A binder for this site on gamma-glutamylcyclotransferase from Bacteroidota faces mixed chemistry. Aromatic and aliphatic side chains lie beside a stretch rich in aspartate and glutamate, and covering such a surface means taking water away from nonpolar and charged groups alike.

The target sequence is: MNLFVYGTLRNTYDNPMAQLLRQNARLIGHGYIPGRLFDLGWYPGATYEPDSQYRVWGDVFELSDESILKQLDDYEGIDNHPDDEYVRRDVPVQMEQEQVRCQMYVFLKADGQQILIESGNYLSK

The starting design is a helical minibinder of 89 residues: MEEYIKNIRESLKTGDYRGYLAEFLVFAQYSRPGAAILRLSRALGIKLSEESKRKIFEVLEKFEKEGDEEEGAEELAKVLKEALKEAEQ

This is the structural model for those sequences.
């Protein structure tokens, strides 16, 4: 199972959950999805929009043990509540030579008032 | 849901909040800040103002850097009590 991360879980971050991810997954490369990346002040949110001209860039991890998904969902606040900011979805991520199916935490609350990161890359915002 | 979160609102009334809020602060280090704030909003049963959210972010950020459970719990309690008063207006 693969995970696409575009924010504070990317390979350059040292927060406890990012470290736990790297202990339970292998970085297999980088890729992008069609969508918009927003700066939410303290953390990012990205939509998945198949027709978008914008790209969201991130890291692709292969999970060695799917049990870490429970901790990742908890980190992202997947509480099955109407006010959740994210949902975990299966999306096709474009890597250099192929598309790879990944789980992605898709931001649900884009309403036109968020700051767009035009580059789509949270590391170079 | 999380046992310590269910007790937060009542503990603010009784004054016995320090253990619950310290535990929350520790667990929040394994949560995106937005998720932690939404969980607090649910536990209190109120909608948090943008100012209250900002103050909570600041407490979480300070705790991440300093790790002072006692100070963090007192700072968080102050913000949550103010947020409860605002919601009653």
């Amino acid at each position: 199972m693969n995970l696409f991360v575009y924010g504070t879980l990317r390979n350059t971050y040292d927060n406890p959950m990012a470290q736990l991810l790297r202990q339970n997954a292998r970085l297999i490369g980088h890729g992008y999805i069609p969508g918009r990346l927003f700066d939410l002040g303290w953390y990012p949110g990205a939509t998945y929009e198949p027709d978008s001209q914008y790209r969201v860039w991130g890291d692709v991890f292969e999970l060695s043990d799917e049990s870490i998904l429970k901790q990742l969902d908890d980190y992202e606040g997947i509480d099955n509540h109407p006010d959740d900011e994210y949902v975990r979805r299966d999306v096709p991520v474009q890597m250099e030579q192929e598309q790879v199916r990944c789980q992605m935490y898709v931001f649900l609350k884009a309403d036109g008032q968020q700051i767009l990161i035009e580059s789509g890359n949270y590391l170079s915002k | 849901m999380e046992e310590y979160i269910k007790n937060i609102r009542e503990s603010l009334k009784t004054g016995d909040y320090r253990g619950y809020l310290a535990e929350f602060l520790v667990f929040a280090q394994y949560s995106r800040p937005g998720a932690a704030i939404l969980r607090l909003s649910r536990a209190l049963g109120i909608k948090l103002s943008e100012e209250s959210k900002r103050k909570i972010f600041e407490v979480l950020e300070k705790f991440e850097k300093e790790g002072d459970e006692e100070e963090g719990a007192e700072e968080l309690a102050k913000v949550l009590k103010e947020a409860l008063k605002e919601a009653e207006q």

All structures and binding effects described here come from computation, not experiment. Each candidate is made from, and compared with, the best design so far, called the reference.

Swapped into the starting design, N7S is predicted to leave binding about the same. Neither asparagine nor serine at this position in the binder's first helix makes lasting contact with the target. Binder Pro33 loses its packing against target Tyr43 at no evident cost, and the mutation is not kept.

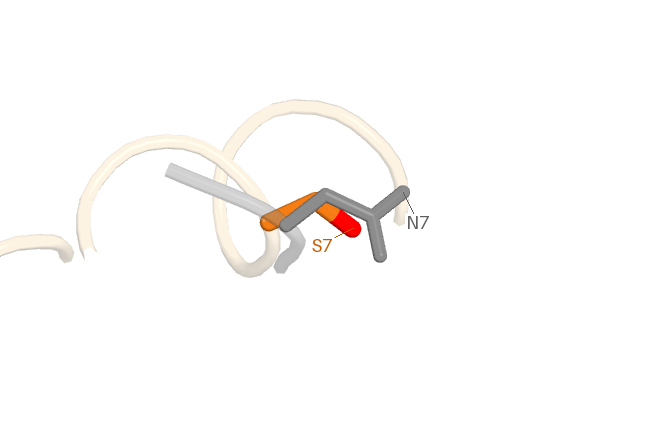
N7S, with the old side chain gray and the new one orange; target residues, otherwise blue, are too distant to appear. Throughout, dashed lines are the polar contacts of just the one model drawn; the text counts only contacts that most of the models share.

Our model estimates that Q29L boosts binding. In helix 2 of the binder, Gln29 only grazes target Pro16, whereas leucine grazes Met17 as well, and binder Glu64 now settles against the same proline. A nonpolar side chain plausibly suits this nonpolar patch better than an amide. This candidate becomes the reference.

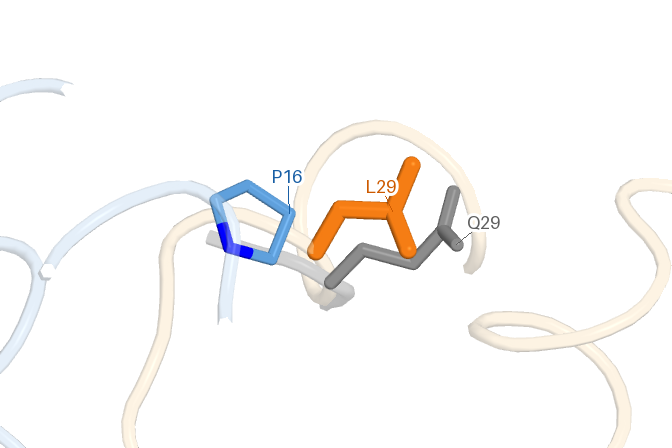
Q29L beside target Pro16.

L29W+R32W+E64W seems to diminish predicted affinity greatly. In the reference, binder Arg32 reaches from a loop to lie against target Tyr43, Tyr75 and Tyr86, forming a salt bridge with Glu76 and a backbone hydrogen bond with Tyr75. Binder Leu29 and Glu64 sit by target Pro16. The candidate cannot be placed reliably on the target, perhaps because of added bulk or lost charge, and no single mutation can be blamed.

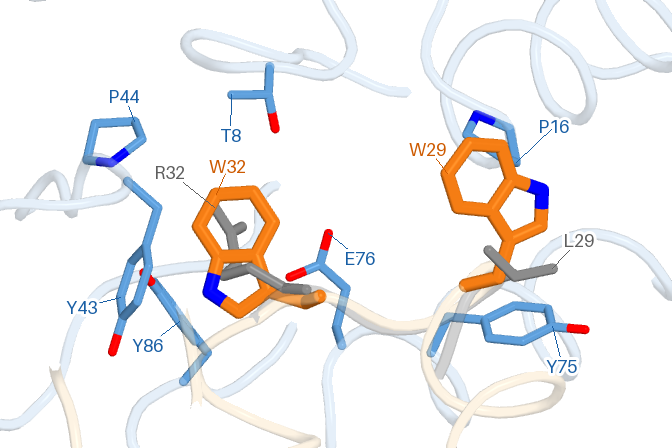
R32W and L29W, with target Pro16, Tyr43, Tyr75, Glu76 and Tyr86.

R32P alone likely makes the design a far looser binder than the reference. Again no credible complex emerges. Proline has neither the positive charge that pairs with target Glu76 nor the reach to line the tyrosines, and its ring also constrains the backbone and removes the amide hydrogen.

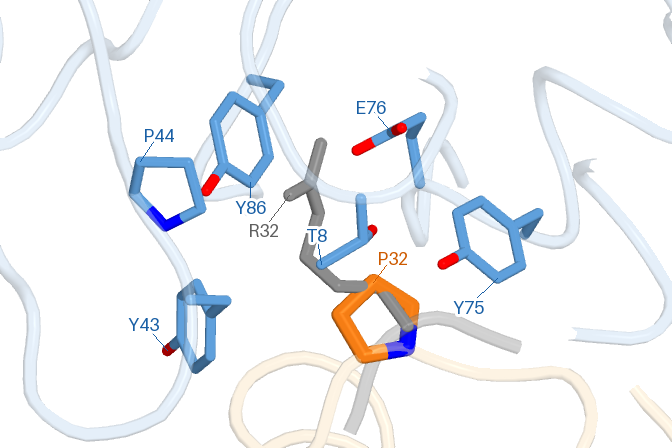
R32P amid target Tyr43, Tyr75, Glu76 and Tyr86.

Following R32V+A35H+R54K, computed affinity decreases sharply. Besides replacing Arg32, this enlarges binder Ala35, which sits lightly against target Tyr75, Glu76, Gly77 and Glu85, and alters binder Arg54 at the edge of target Trp42. The bound arrangement is uncertain, though losing Arg32 could be explanation enough.

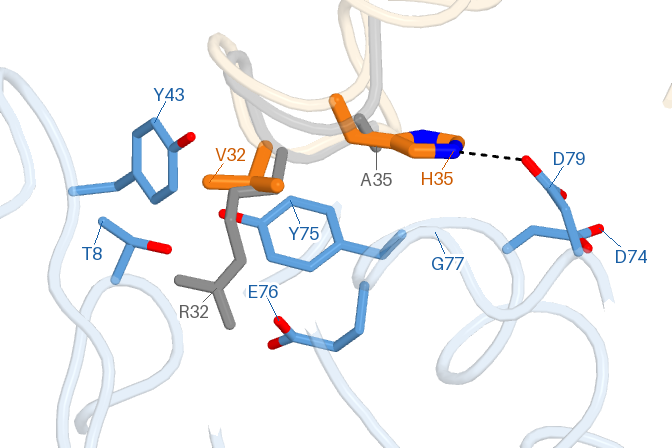
R32V and A35H, with target Tyr43, Tyr75, Glu76 and Gly77.

If R32M+P33Y+A35N is tested, it should come out far behind the reference. Methionine is long and flexible like arginine but cannot form a salt bridge. The other mutations enlarge small residues in the binder's third helix, including Pro33 next to target Tyr43. With no dependable model of the complex, their effects cannot be separated.

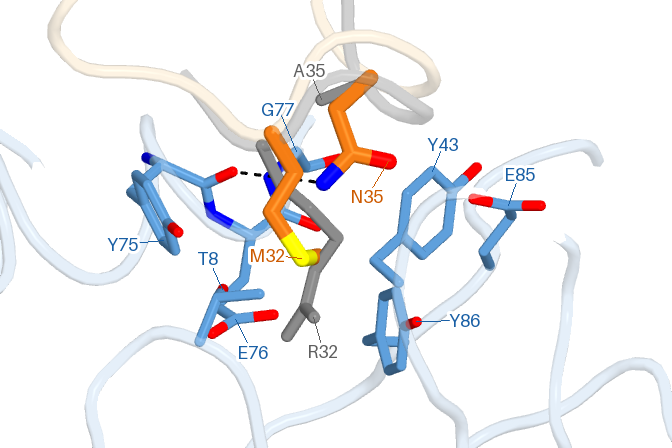
R32M and A35N, with target Tyr43, Tyr75, Glu76 and Glu85.

Swapped into the reference, F27H+R54V boosts predicted binding. In helix 2, binder Phe27 has no stable partner on the target, while histidine offers a polar ring that hydrogen-bonds to target Asp74. Binder Arg39 gains a salt bridge to that same aspartate. In helix 4, Val54 packs against target Trp42, which the arginine only brushed. Either mutation may be responsible, and both join Q29L in the new reference.

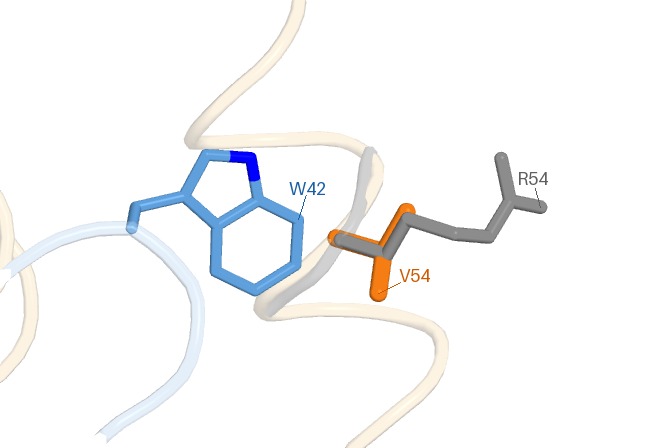
R54V beside target Trp42.

Our model estimates that R32Y+R42K greatly diminishes binding. Binder Tyr32 keeps the packing among the target tyrosines and the backbone bond, and it hydrogen-bonds to target Glu85, but the salt bridge to Glu76 is gone. In helix 3, binder Arg42 pairs with target Asp79, Asp83 and Asp84 and rests against His81; lysine merely skims His81. Binder His27 also loses its hydrogen bond, and Arg39 its salt bridges. Aromatic packing apparently cannot make up for the loss of this polar network.

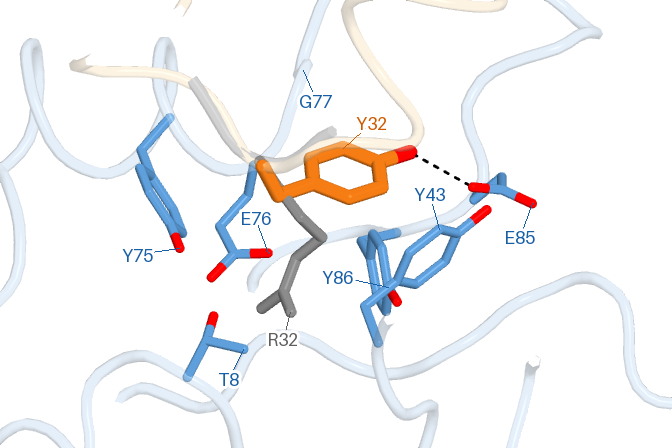
R32Y among target Tyr43, Tyr75, Glu76, Glu85 and Tyr86.

S31G seems to diminish modelled affinity severely. Serine and glycine both make only glancing contact with target Tyr75 from the binder's loop, so direct contacts explain little. Nearby, binder Arg32 and Gly34 gain hydrogen bonds, but packing is lost between binder Tyr30, Arg32 and Leu38 and target Leu20, Tyr86 and Glu85, respectively. Glycine may loosen the loop that positions these residues.

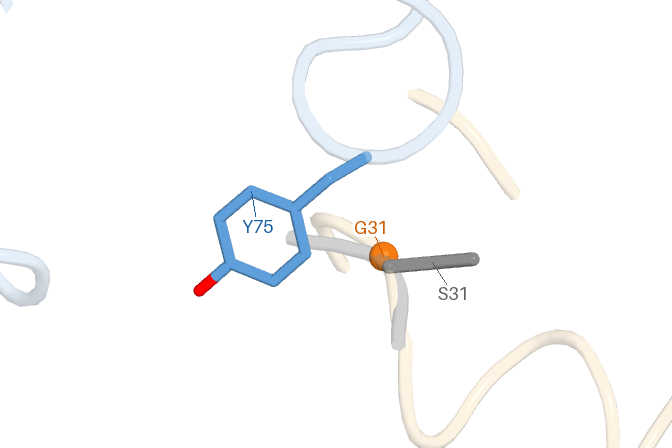
S31G beside target Tyr75.

S31F+R32N+R39S likely makes a much looser binder. Binder Phe31 gains packing against target Asp74, and Asn32 still meets target Tyr43 and Tyr75, but it misses Tyr86 and offers Glu76 a hydrogen bond in place of a salt bridge. Binder Ser39 loses the arginine's charge pairing with target Asp74 and Asp79, and the hydrogen bond from binder His27 disappears too. Short neutral groups appear to be poor partners for these carboxylates.

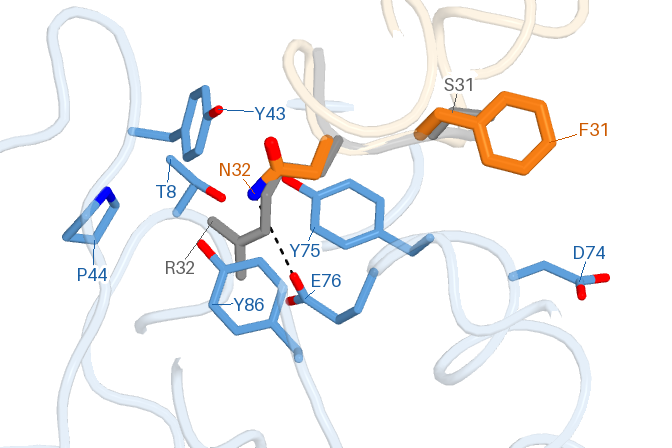
R32N and S31F, with target Tyr43, Asp74, Tyr75, Glu76 and Tyr86.

Following R42F, predicted affinity decreases steeply. Phenylalanine retains only a slight touch on target His81 and cannot replace the salt bridges to Asp79, Asp83 and Asp84. Closer packing of binder Leu29 on target Pro16 does not compensate. This single mutation isolates Arg42 and suggests that its charged guanidinium group is what the acidic loop favors.

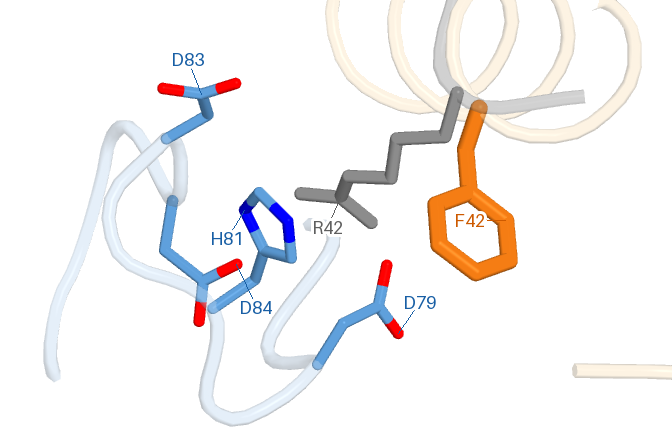
R42F facing target Asp79, His81, Asp83 and Asp84.

If R32P is tested again, now alongside His27 and Val54, it should come out far behind the reference. The arginine here also hydrogen-bonds to target Thr8, and with proline there is once more no trustworthy bound structure. Gains elsewhere do not rescue the mutation.

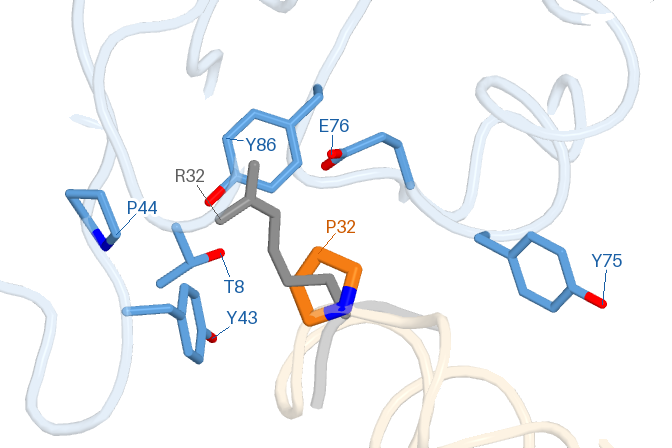
R32P, with target Thr8, Tyr43, Tyr75, Glu76 and Tyr86.

Swapped into the reference, G34L is expected to impair binding. Binder Gly34, early in helix 3, lies just within reach of target Tyr43 and Glu85. Leucine packs against Glu85, but binder Tyr30 comes away from target Met17 and Leu20, and binder Arg32 trades packing on target Tyr86 for closer contact with Tyr75 and Glu76. The added bulk may shift how the binder sits.

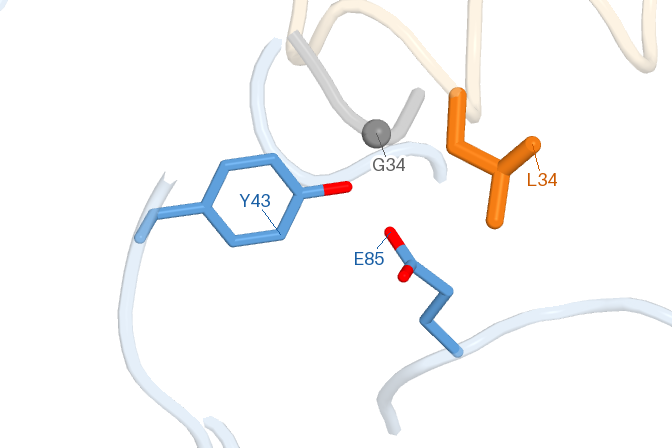
G34L with target Tyr43 and Glu85.

Our model estimates that G34L+L38S+E64L diminishes binding. Binder Leu34 now contacts target Trp42, Tyr43 and Glu85, and Leu64 keeps the glutamate's contact with target Pro16. Binder Ser38 hydrogen-bonds to target Asp83, replacing leucine's packing on Asp83 and Glu85. Meanwhile binder Arg42 loses its salt bridges to target Asp83 and Asp84, and Arg32 again leaves target Tyr86. The new contacts seem to be worth less than those displaced.

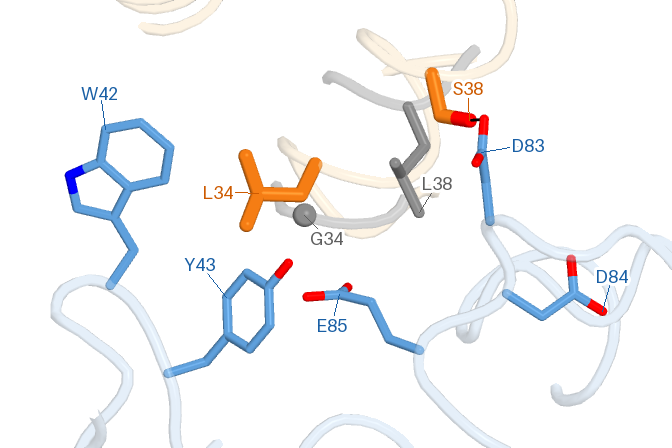
G34L and L38S, with target Trp42, Tyr43, Asp83, Asp84 and Glu85.

I37A+S52T+G67P seems to enhance computed affinity. These binder positions lie in helix 3, helix 4 and a loop, and none holds a contact with the target before or after. The only interface change is the loss of the hydrogen bond from binder Arg32 to target Thr8, so contacts do not explain the gain. An effect on the binder's own fold is possible. All three mutations enter the reference.

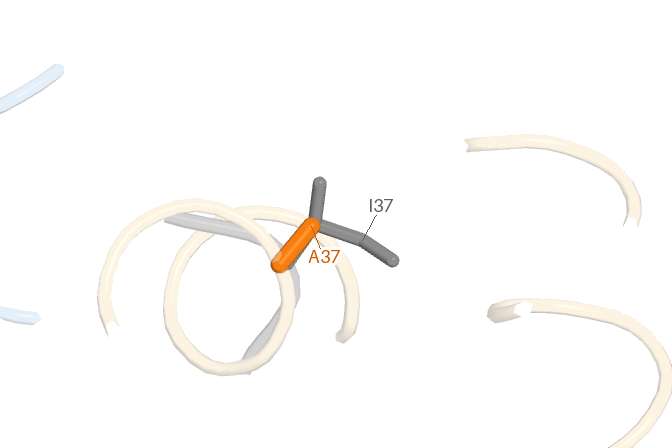
I37A, with no target residue near enough to show.

E2S likely makes the binder neither appreciably tighter nor looser. Neither side chain engages the target from this position near the binder's amino terminus, and the reference stands.

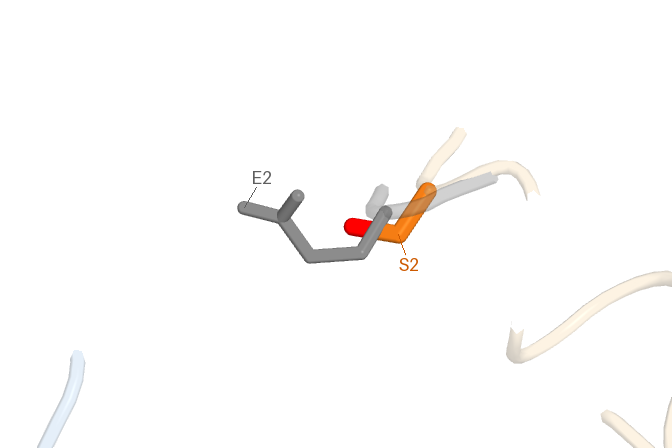
E2S, with no target residue within drawing range.

The best design carries F27H+Q29L+I37A+S52T+R54V+G67P. It is predicted to bind far better than the starting design, and its interface is modelled with confidence.

Its sequence is: MEEYIKNIRESLKTGDYRGYLAEFLVHALYSRPGAAALRLSRALGIKLSEETKVKIFEVLEKFEKEPDEEEGAEELAKVLKEALKEAEQ

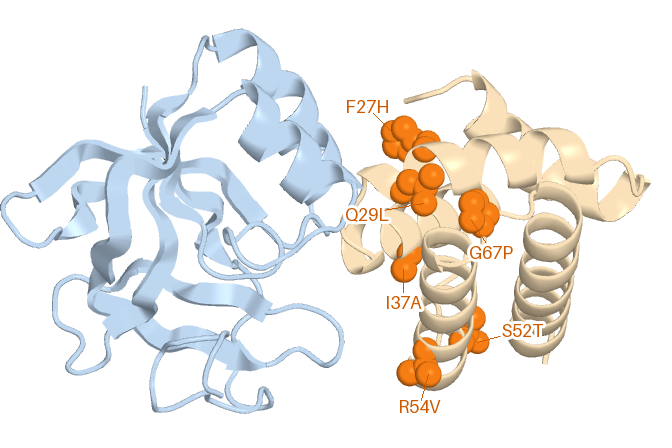
The final complex, with the target pale blue, the binder pale orange and the side chains that differ from the start as orange spheres.

The predictions favor a binder that meets the target's carboxylates with arginines. Binder Arg32 combines a salt bridge to target Glu76 with packing among Tyr43, Tyr75 and Tyr86. Binder Arg42 pairs with target Asp79, Asp83 and Asp84, and binder Arg39, never changed alone, with target Asp74 and Asp79. Beside them, binder Leu38 rests on the acidic loop and His27 adds a hydrogen bond.

Around this charged center, the predictions favor packing. Binder Tyr30 covers target Pro16, Met17 and Leu20, with Glu64 nearby and leucine preferred to glutamine at binder position 29. Binder Phe57, Glu58 and Glu61 lie against target Trp42. The changes to avoid are replacing Arg32, Arg39 or Arg42, putting glycine at binder position 31, and adding bulk at position 34, where new contacts come at the expense of existing ones.